Q: The target is PqqD, a peptide chaperone of pyrroloquinoline quinone biosynthesis, from Actinomycetes: MVSQASVPRLRPGVRLTRDPARGELALLPEGVVVLNDTAAAVLARCDGASTVAEIVARLAAEYDDVCAADVTELLDRLARRRVVALDG

The starting binder is a nanobody: QVQLVESGGGLVQAGGSLRLSCAASGFTIRYSDSHWYRQAPGKEREWVAAIIGESGTTHYADSVKGRFTISRDNAKNTVYLQMNSLKPEDTAVYYCNVWEPIARGVEIQYWGQGTQVTVSA

Folding the sequences together gives this model.
């Protein structure tokens, strides 16, 4: 279960990129995740050193609709799909 | 863990039929867009058919229209491709491809391993 104290990181082999036709992507060893701009910004800060709370605080300065509940739910779903790993 | 497992391929004579299955685990296919693709040796991967979202609306490539039917059984979490009136030109590895919605504007694409279909004259 993801909380604001969780410390997310991208799993090994996951790479973020921008595709002209499809927009923001997370490339997986065996697949692809299509991301909206906010989701891409969240994942870009999943460095294994920042808490969810810290990530939300930084993104709220750039995006009007960022909240901890949405980020937490996104990360929980992606962790269940082995895109991210979590501490806490 | 999410997994797509394809089955039902094989060797069949022209004019024959095969039914391919793509069994999904780790998510429900009910809300997903599910596709079949195929790739013949030395050719680019080609889209074949789709069953879209909860409504289950179907679409087909012109080359298979009238001969192939895509369907879905939500209780078995499985997508099917019924292939009738098979031709040597249908020989290919057939791949299941599913797009799972995770959140608004966020979705994950999955591929199966492929199943070989060989149609002999």
């Amino acid at each position: 279960m993801v909380s604001q104290a969780s410390v997310p990181r991208l799993r090994p082999g996951v790479r973020l990129t921008r595709d002209p036709a499809r927009g923001e992507l997370a490339l997986l060893p065996e697949g692809v995740v299509v991301l909206n701009d906010t989701a891409a910004a969240v994942l870009a800060r999943c460095d294994g050193a920042s808490t969810v709370a810290e990530i939300v605080a930084r993104l709220a300065a750039e995006y009007d609709d960022v909240c901890a509940a949405d980020v937490t739910e996104l990360l929980d779903r992606l962790a269940r799909r082995r895109v991210v790993a979590l501490d806490g | 863990q999410v997994q797509l497992v394809e089955s039902g391929g094989g060797l069949v004579q022209a004019g024959g039929s095969l039914r391919l299955s793509c069994a999904a685990s780790g998510f429900t296919i009910r809300y997903s867009d599910s596709h079949w693709y195929r790739q013949a040796p030395g050719k680019e991967r080609e889209w074949v058919a789709a069953i879209i979202g909860e409504s289950g609306t179907t679409h087909y490539a012109d080359s298979v229209k009238g001969r192939f039917t895509i369907s879905r059984d939500n209780a078995k979490n499985t997508v099917y491709l019924q292939m009738n009136s098979l031709k040597p030109e249908d020989t290919a590895v057939y791949y299941c491809n599913v797009w799972e919605p995770i959140a608004r504007g966020v979705e994950i694409q999955y591929w199966g391993q492929g199943t070989q279909v060989t149609v002999s004259a």

Where do they meet?

A: Numbering each chain sequentially, the nanobody's CDR3 runs along the target's strand V32 to L35 and on to N36, and rests against a helix bearing L74, R77 and R81. All structures and binding effects here come from a prediction model, not from laboratory tests.

Q: The first step combines the binder mutations G26Y, E100N and G105E. G26 has no steady contact, E100 forms a salt bridge with target R81, and G105 shares a backbone hydrogen bond with target N36. Is the combination likely to strengthen binding?

A: No, it probably weakens it greatly, and no reliable complex is predicted. Losing the salt bridge or crowding the backbone at 105 could be responsible, but the effects can't be separated.

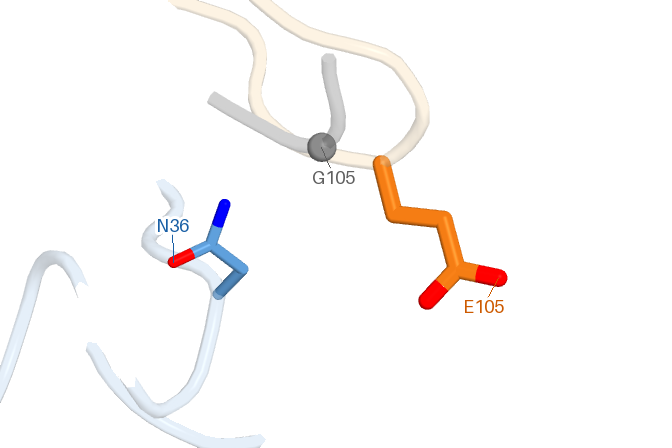
G105E laid onto the earlier pose near target N36, with the old side chain gray, the new one orange and the target blue. Here and below, any dashes link polar atoms that lie close in one sampled model; only those that persist from model to model count as bonds in the text.

Q: Next come I52L, E107P and Q109E. I52 in CDR2 makes no lasting contact, while the backbones of E107 and Q109 pair with target V34 and V32. What is the expected affinity change?

A: A large decrease, with no dependable binding position. Proline lacks the amide hydrogen used in strand pairing, making E107P a plausible cause, though it isn't isolated.

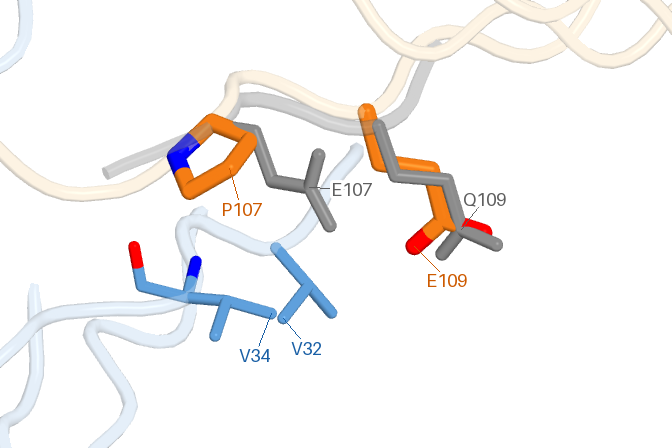
E107P and Q109E laid onto the earlier pose beside target V32 and V34.

Q: G105D alone replaces the glycine bonded to target N36. Is it worth pursuing for binding?

A: No, it is predicted to bind worse, and its placement becomes uncertain. Glycine may allow a backbone shape or close approach that a side chain hinders.

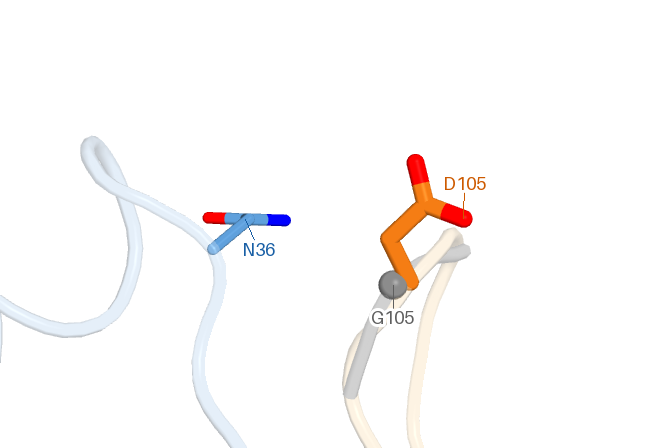
G105D beside target N36.

Q: W99 in CDR3 packs against target V34. Is W99V likely to strengthen binding?

A: Yes, likely, and this becomes the working design. V99 has no steady target contact, but binder E107 and Q109 now pack against V34. Removing the bulky ring may let the paired strands settle together.

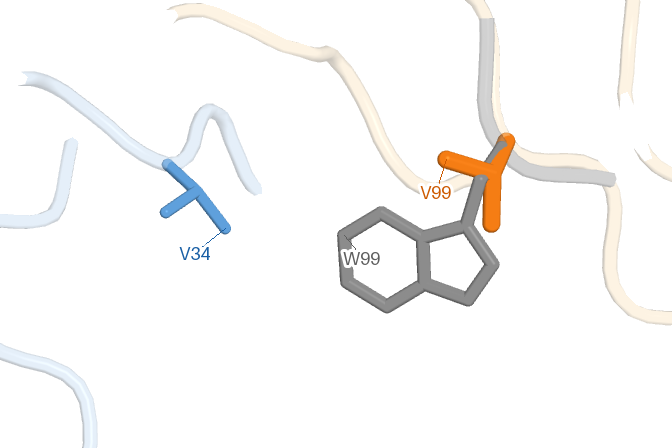
W99V near target V34.

Q: I108 lies against target V33 and R81. What is the expected affinity change for I108L?

A: A decrease. Leucine keeps those partners and binder I102 gains contact with target L78, but binder Q109 loses its packing on V34. Moving the side chain's branch point may shift the strand.

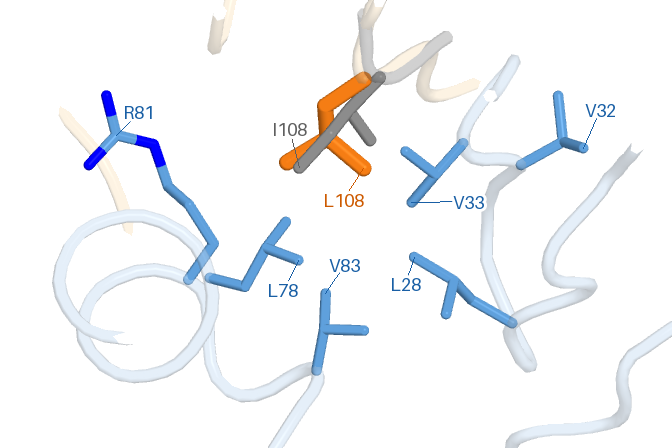
I108L among target L28, V33, L78, R81 and V83.

Q: I108V shortens that same isoleucine between V33 and R81. Is it worth pursuing?

A: No, the model has it binding worse. Valine touches V33 but no longer reaches R81, and Q109 again comes off V34. The position seems to need both isoleucine's length and its shape.

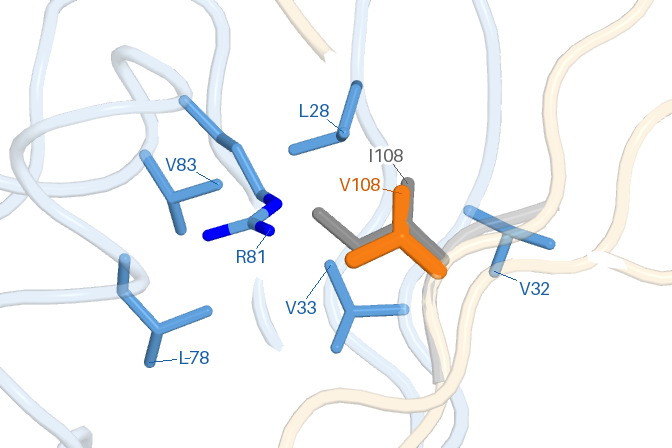
I108V among target L28, V33, L78, R81 and V83.

Q: Now E100Y, R104Q and V106T together. E100 pairs with target R81, R104 bonds through its backbone to N36, and V106 packs on L74. Are they likely to strengthen binding?

A: No, they probably weaken it sharply, leaving no trustworthy arrangement. Threonine would put a hydroxyl against a hydrophobic surface, and tyrosine trades charge for bulk near R81. Any of the mutations could contribute.

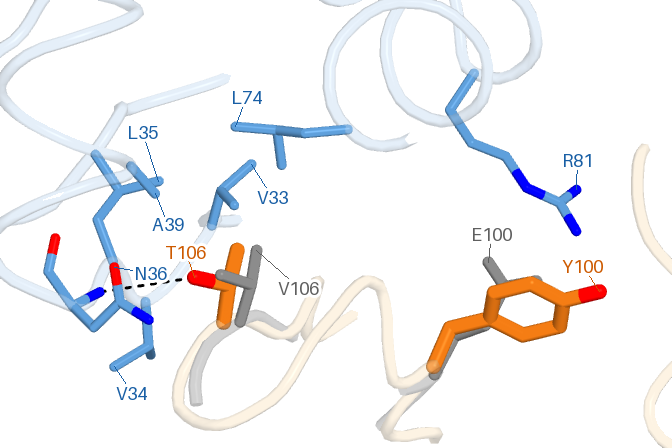
V106T and E100Y, with target L35, L74 and R81 among the residues drawn.

Q: G105I puts a hydrophobic side chain on the residue bonded to target N36. What is the expected affinity change?

A: A large decrease, and the model finds no convincing fit. Since acidic and hydrophobic replacements both fare badly, the likely problem is having a side chain here at all.

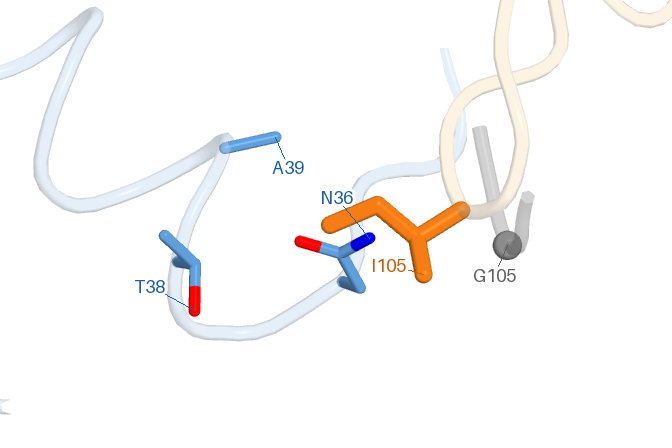
G105I laid onto the earlier pose near target N36, T38 and A39.

Q: Q109 pairs with the backbone of target V32 and packs on V32 and V34. Is Q109E by itself worth pursuing?

A: Yes, it is predicted to bind better, and it joins W99V in the working design. Glutamate keeps the backbone bond and exchanges the packing for a salt bridge with target R22, which probably explains the gain. The earlier loss with I52L and E107P therefore more likely came from those companions.

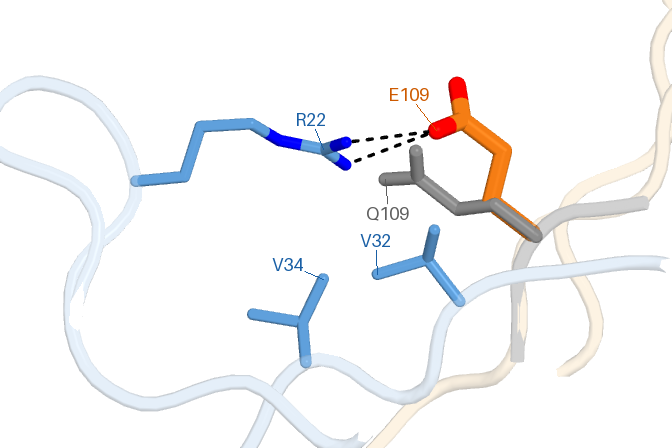
Q109E with target R22, V32 and V34.

Q: The next step makes T57I, E100S and A103V. T57 in CDR2 has no steady contact, E100 holds its salt bridge to target R81, and A103 only grazes L74 and R77. Is this likely to strengthen binding?

A: Yes, likely, and all three enter the working design. V103 packs on target E73 and L74, S100 hydrogen-bonds to R81, and I57 still has no regular partner. Elsewhere, binder F27 now packs on R81, I102 on L78 and V106 on L35.

Valine may cover the helix better, and the small serine may make room around R81. No single mutation can take the credit, but the salt bridge at 100 appears dispensable in this combination.

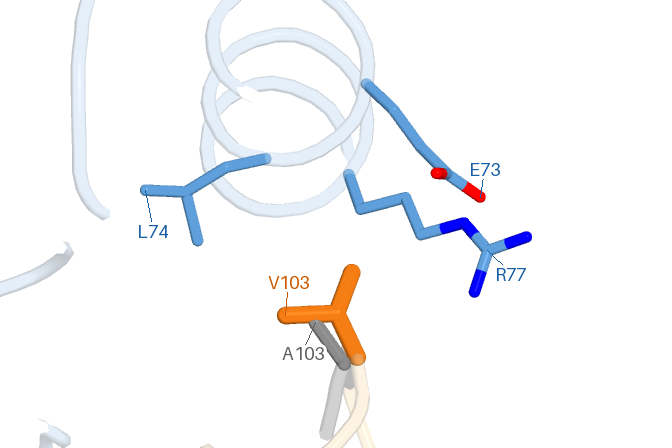
A103V beside target E73, L74 and R77.

Q: E107 both pairs with the backbone of target V34 and packs against it. What is the expected affinity change for E107Q?

A: A large decrease, with no well-defined complex. Glutamine could make the same contacts, so they don't explain it. Lost negative charge near an arginine-rich site is one possibility.

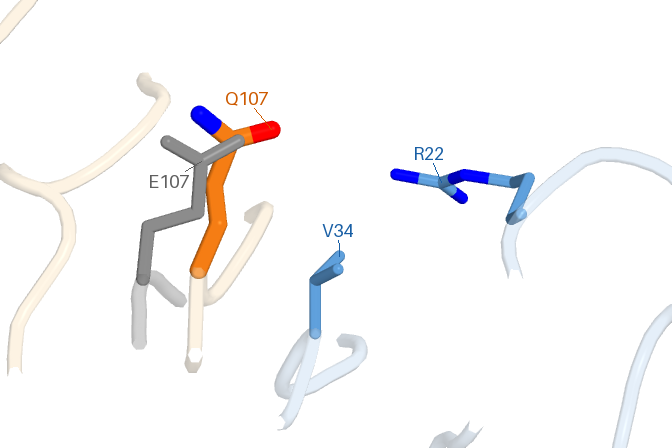
E107Q laid onto the earlier pose near target R22 and V34.

Q: E107V instead offers target V34 a hydrophobic neighbor in place of that glutamate. Is it worth pursuing?

A: No, predicted binding is far worse, and the nanobody has no reliable placement. Valine generally suits strands, but like glutamine it removes the charge, which may matter more.

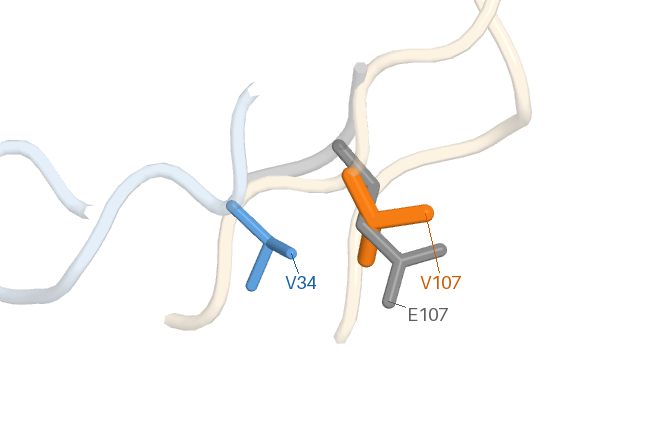
E107V laid onto the earlier pose beside target V34.

Q: F27 in CDR1 rests on target R81. Is F27H likely to strengthen binding?

A: No, it probably weakens it severely, and no credible complex emerges. A smaller, more polar ring may cover the arginine less well or unsettle CDR1.

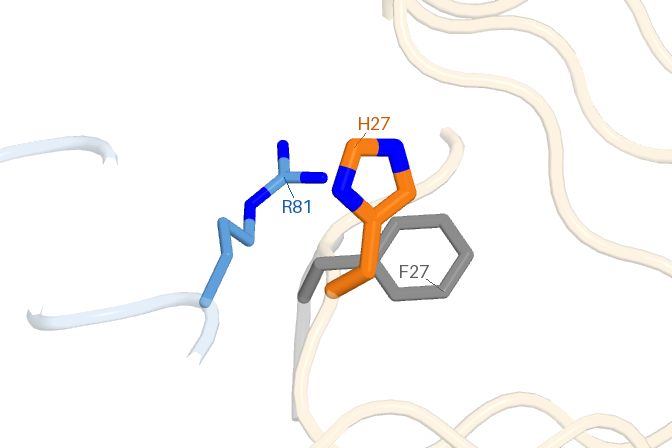
F27H laid onto the earlier pose beside target R81.

Q: Consider S32A, S55A and E107Q. Neither binder serine has a steady target contact, while E107 pairs with and packs on V34. What is the expected affinity change?

A: A large decrease, again without a dependable fit. E107Q alone does the same, so it could account for the loss, and the alanines don't compensate.

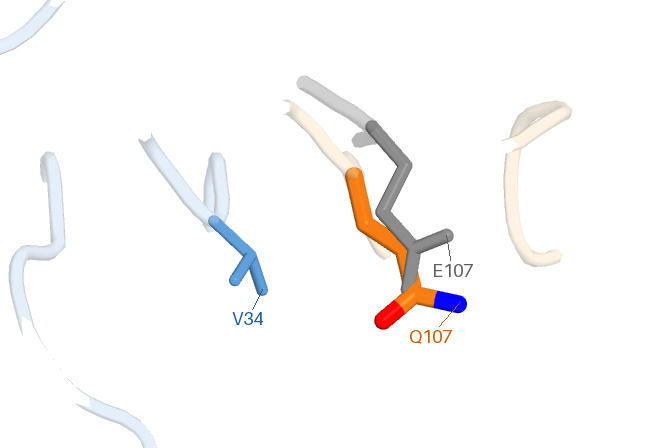
E107Q laid onto the earlier pose beside target V34.

Q: Another step combines S32A, R104P and E107Q. Binder S32 has no regular partner, R104's backbone bonds to target N36, and E107 lies along V34. Is it worth pursuing?

A: Not for binding, which is predicted to be about unchanged, so the working design stays. P104 keeps the backbone bond to N36, Q107 retains the pairing and packing with V34, and A32 makes no steady contact.

Glutamate at 107 is thus not essential in every setting. Proline might offset its loss by stiffening the loop, or by removing a positive charge along with the negative one, but R104P isn't examined alone.

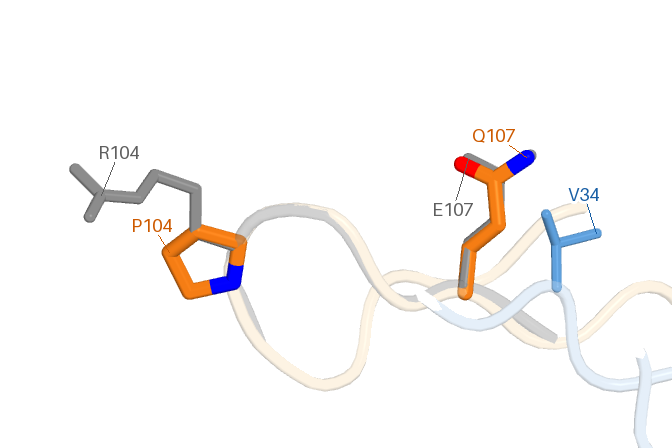
E107Q and R104P, shown with target V34.

Q: Now S32A, T58I and E107Q. Binder S32 and T58 make no lasting contact, and E107 pairs with target V34. Is this likely to strengthen binding?

A: No, it probably weakens it greatly, with no convincing bound position. This resembles E107Q alone and suggests that S32A is not enough to explain the previous step's tolerance.

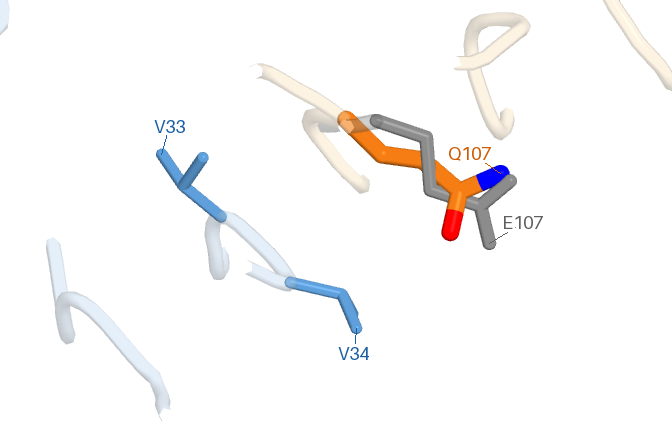
E107Q laid onto the earlier pose near target V33 and V34.

Q: Which design comes out best overall?

A: The one carrying T57I, W99V, E100S, A103V and Q109E. It is predicted to bind far better than the start, with a confidently modelled interface.

Its sequence is: QVQLVESGGGLVQAGGSLRLSCAASGFTIRYSDSHWYRQAPGKEREWVAAIIGESGITHYADSVKGRFTISRDNAKNTVYLQMNSLKPEDTAVYYCNVVSPIVRGVEIEYWGQGTQVTVSA

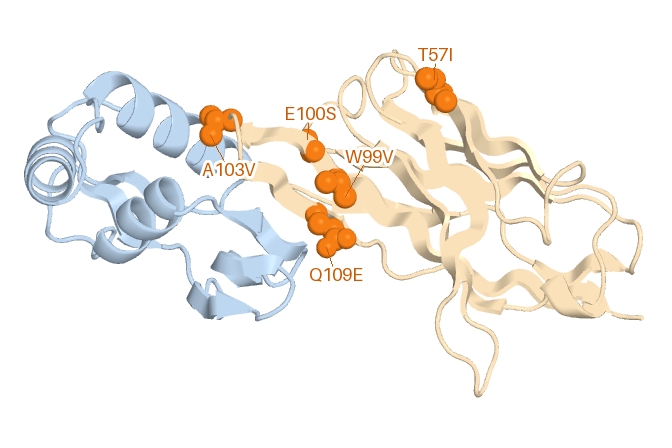
The whole final complex, with the target pale blue, the binder pale orange and side chains that differ from the start as orange spheres.

Q: What does this target want from a binder?

A: The predictions favor a CDR3 that pairs backbone to backbone with the target's exposed strand: binder 105 with N36, 107 with V34 and 109 with V32. Glycine is preferred at 105. Glutamate suits 109, where it reaches target R22, and is the safest choice at 107, where glutamine is tolerated only alongside S32A and R104P.

Beside the strand, they favor well-fitted hydrophobic side chains. Binder I108 lies against target L28, V33 and R81, and V106 against L35 and L74. Along the helix, V103 meets E73 and L74, while I102 covers R77, L78 and R81 and makes a backbone hydrogen bond to R77. Target R81 is a hub, also taking packing from binder F27 and hydrogen bonds from S100 and Y110.

The predictions argue against a side chain at 105, tryptophan rather than valine at 99, leucine or valine at 108, histidine at 27, and removing the charge at 107 on its own. Proline at 107 and threonine at 106 are also suspect, though they appear only in combinations.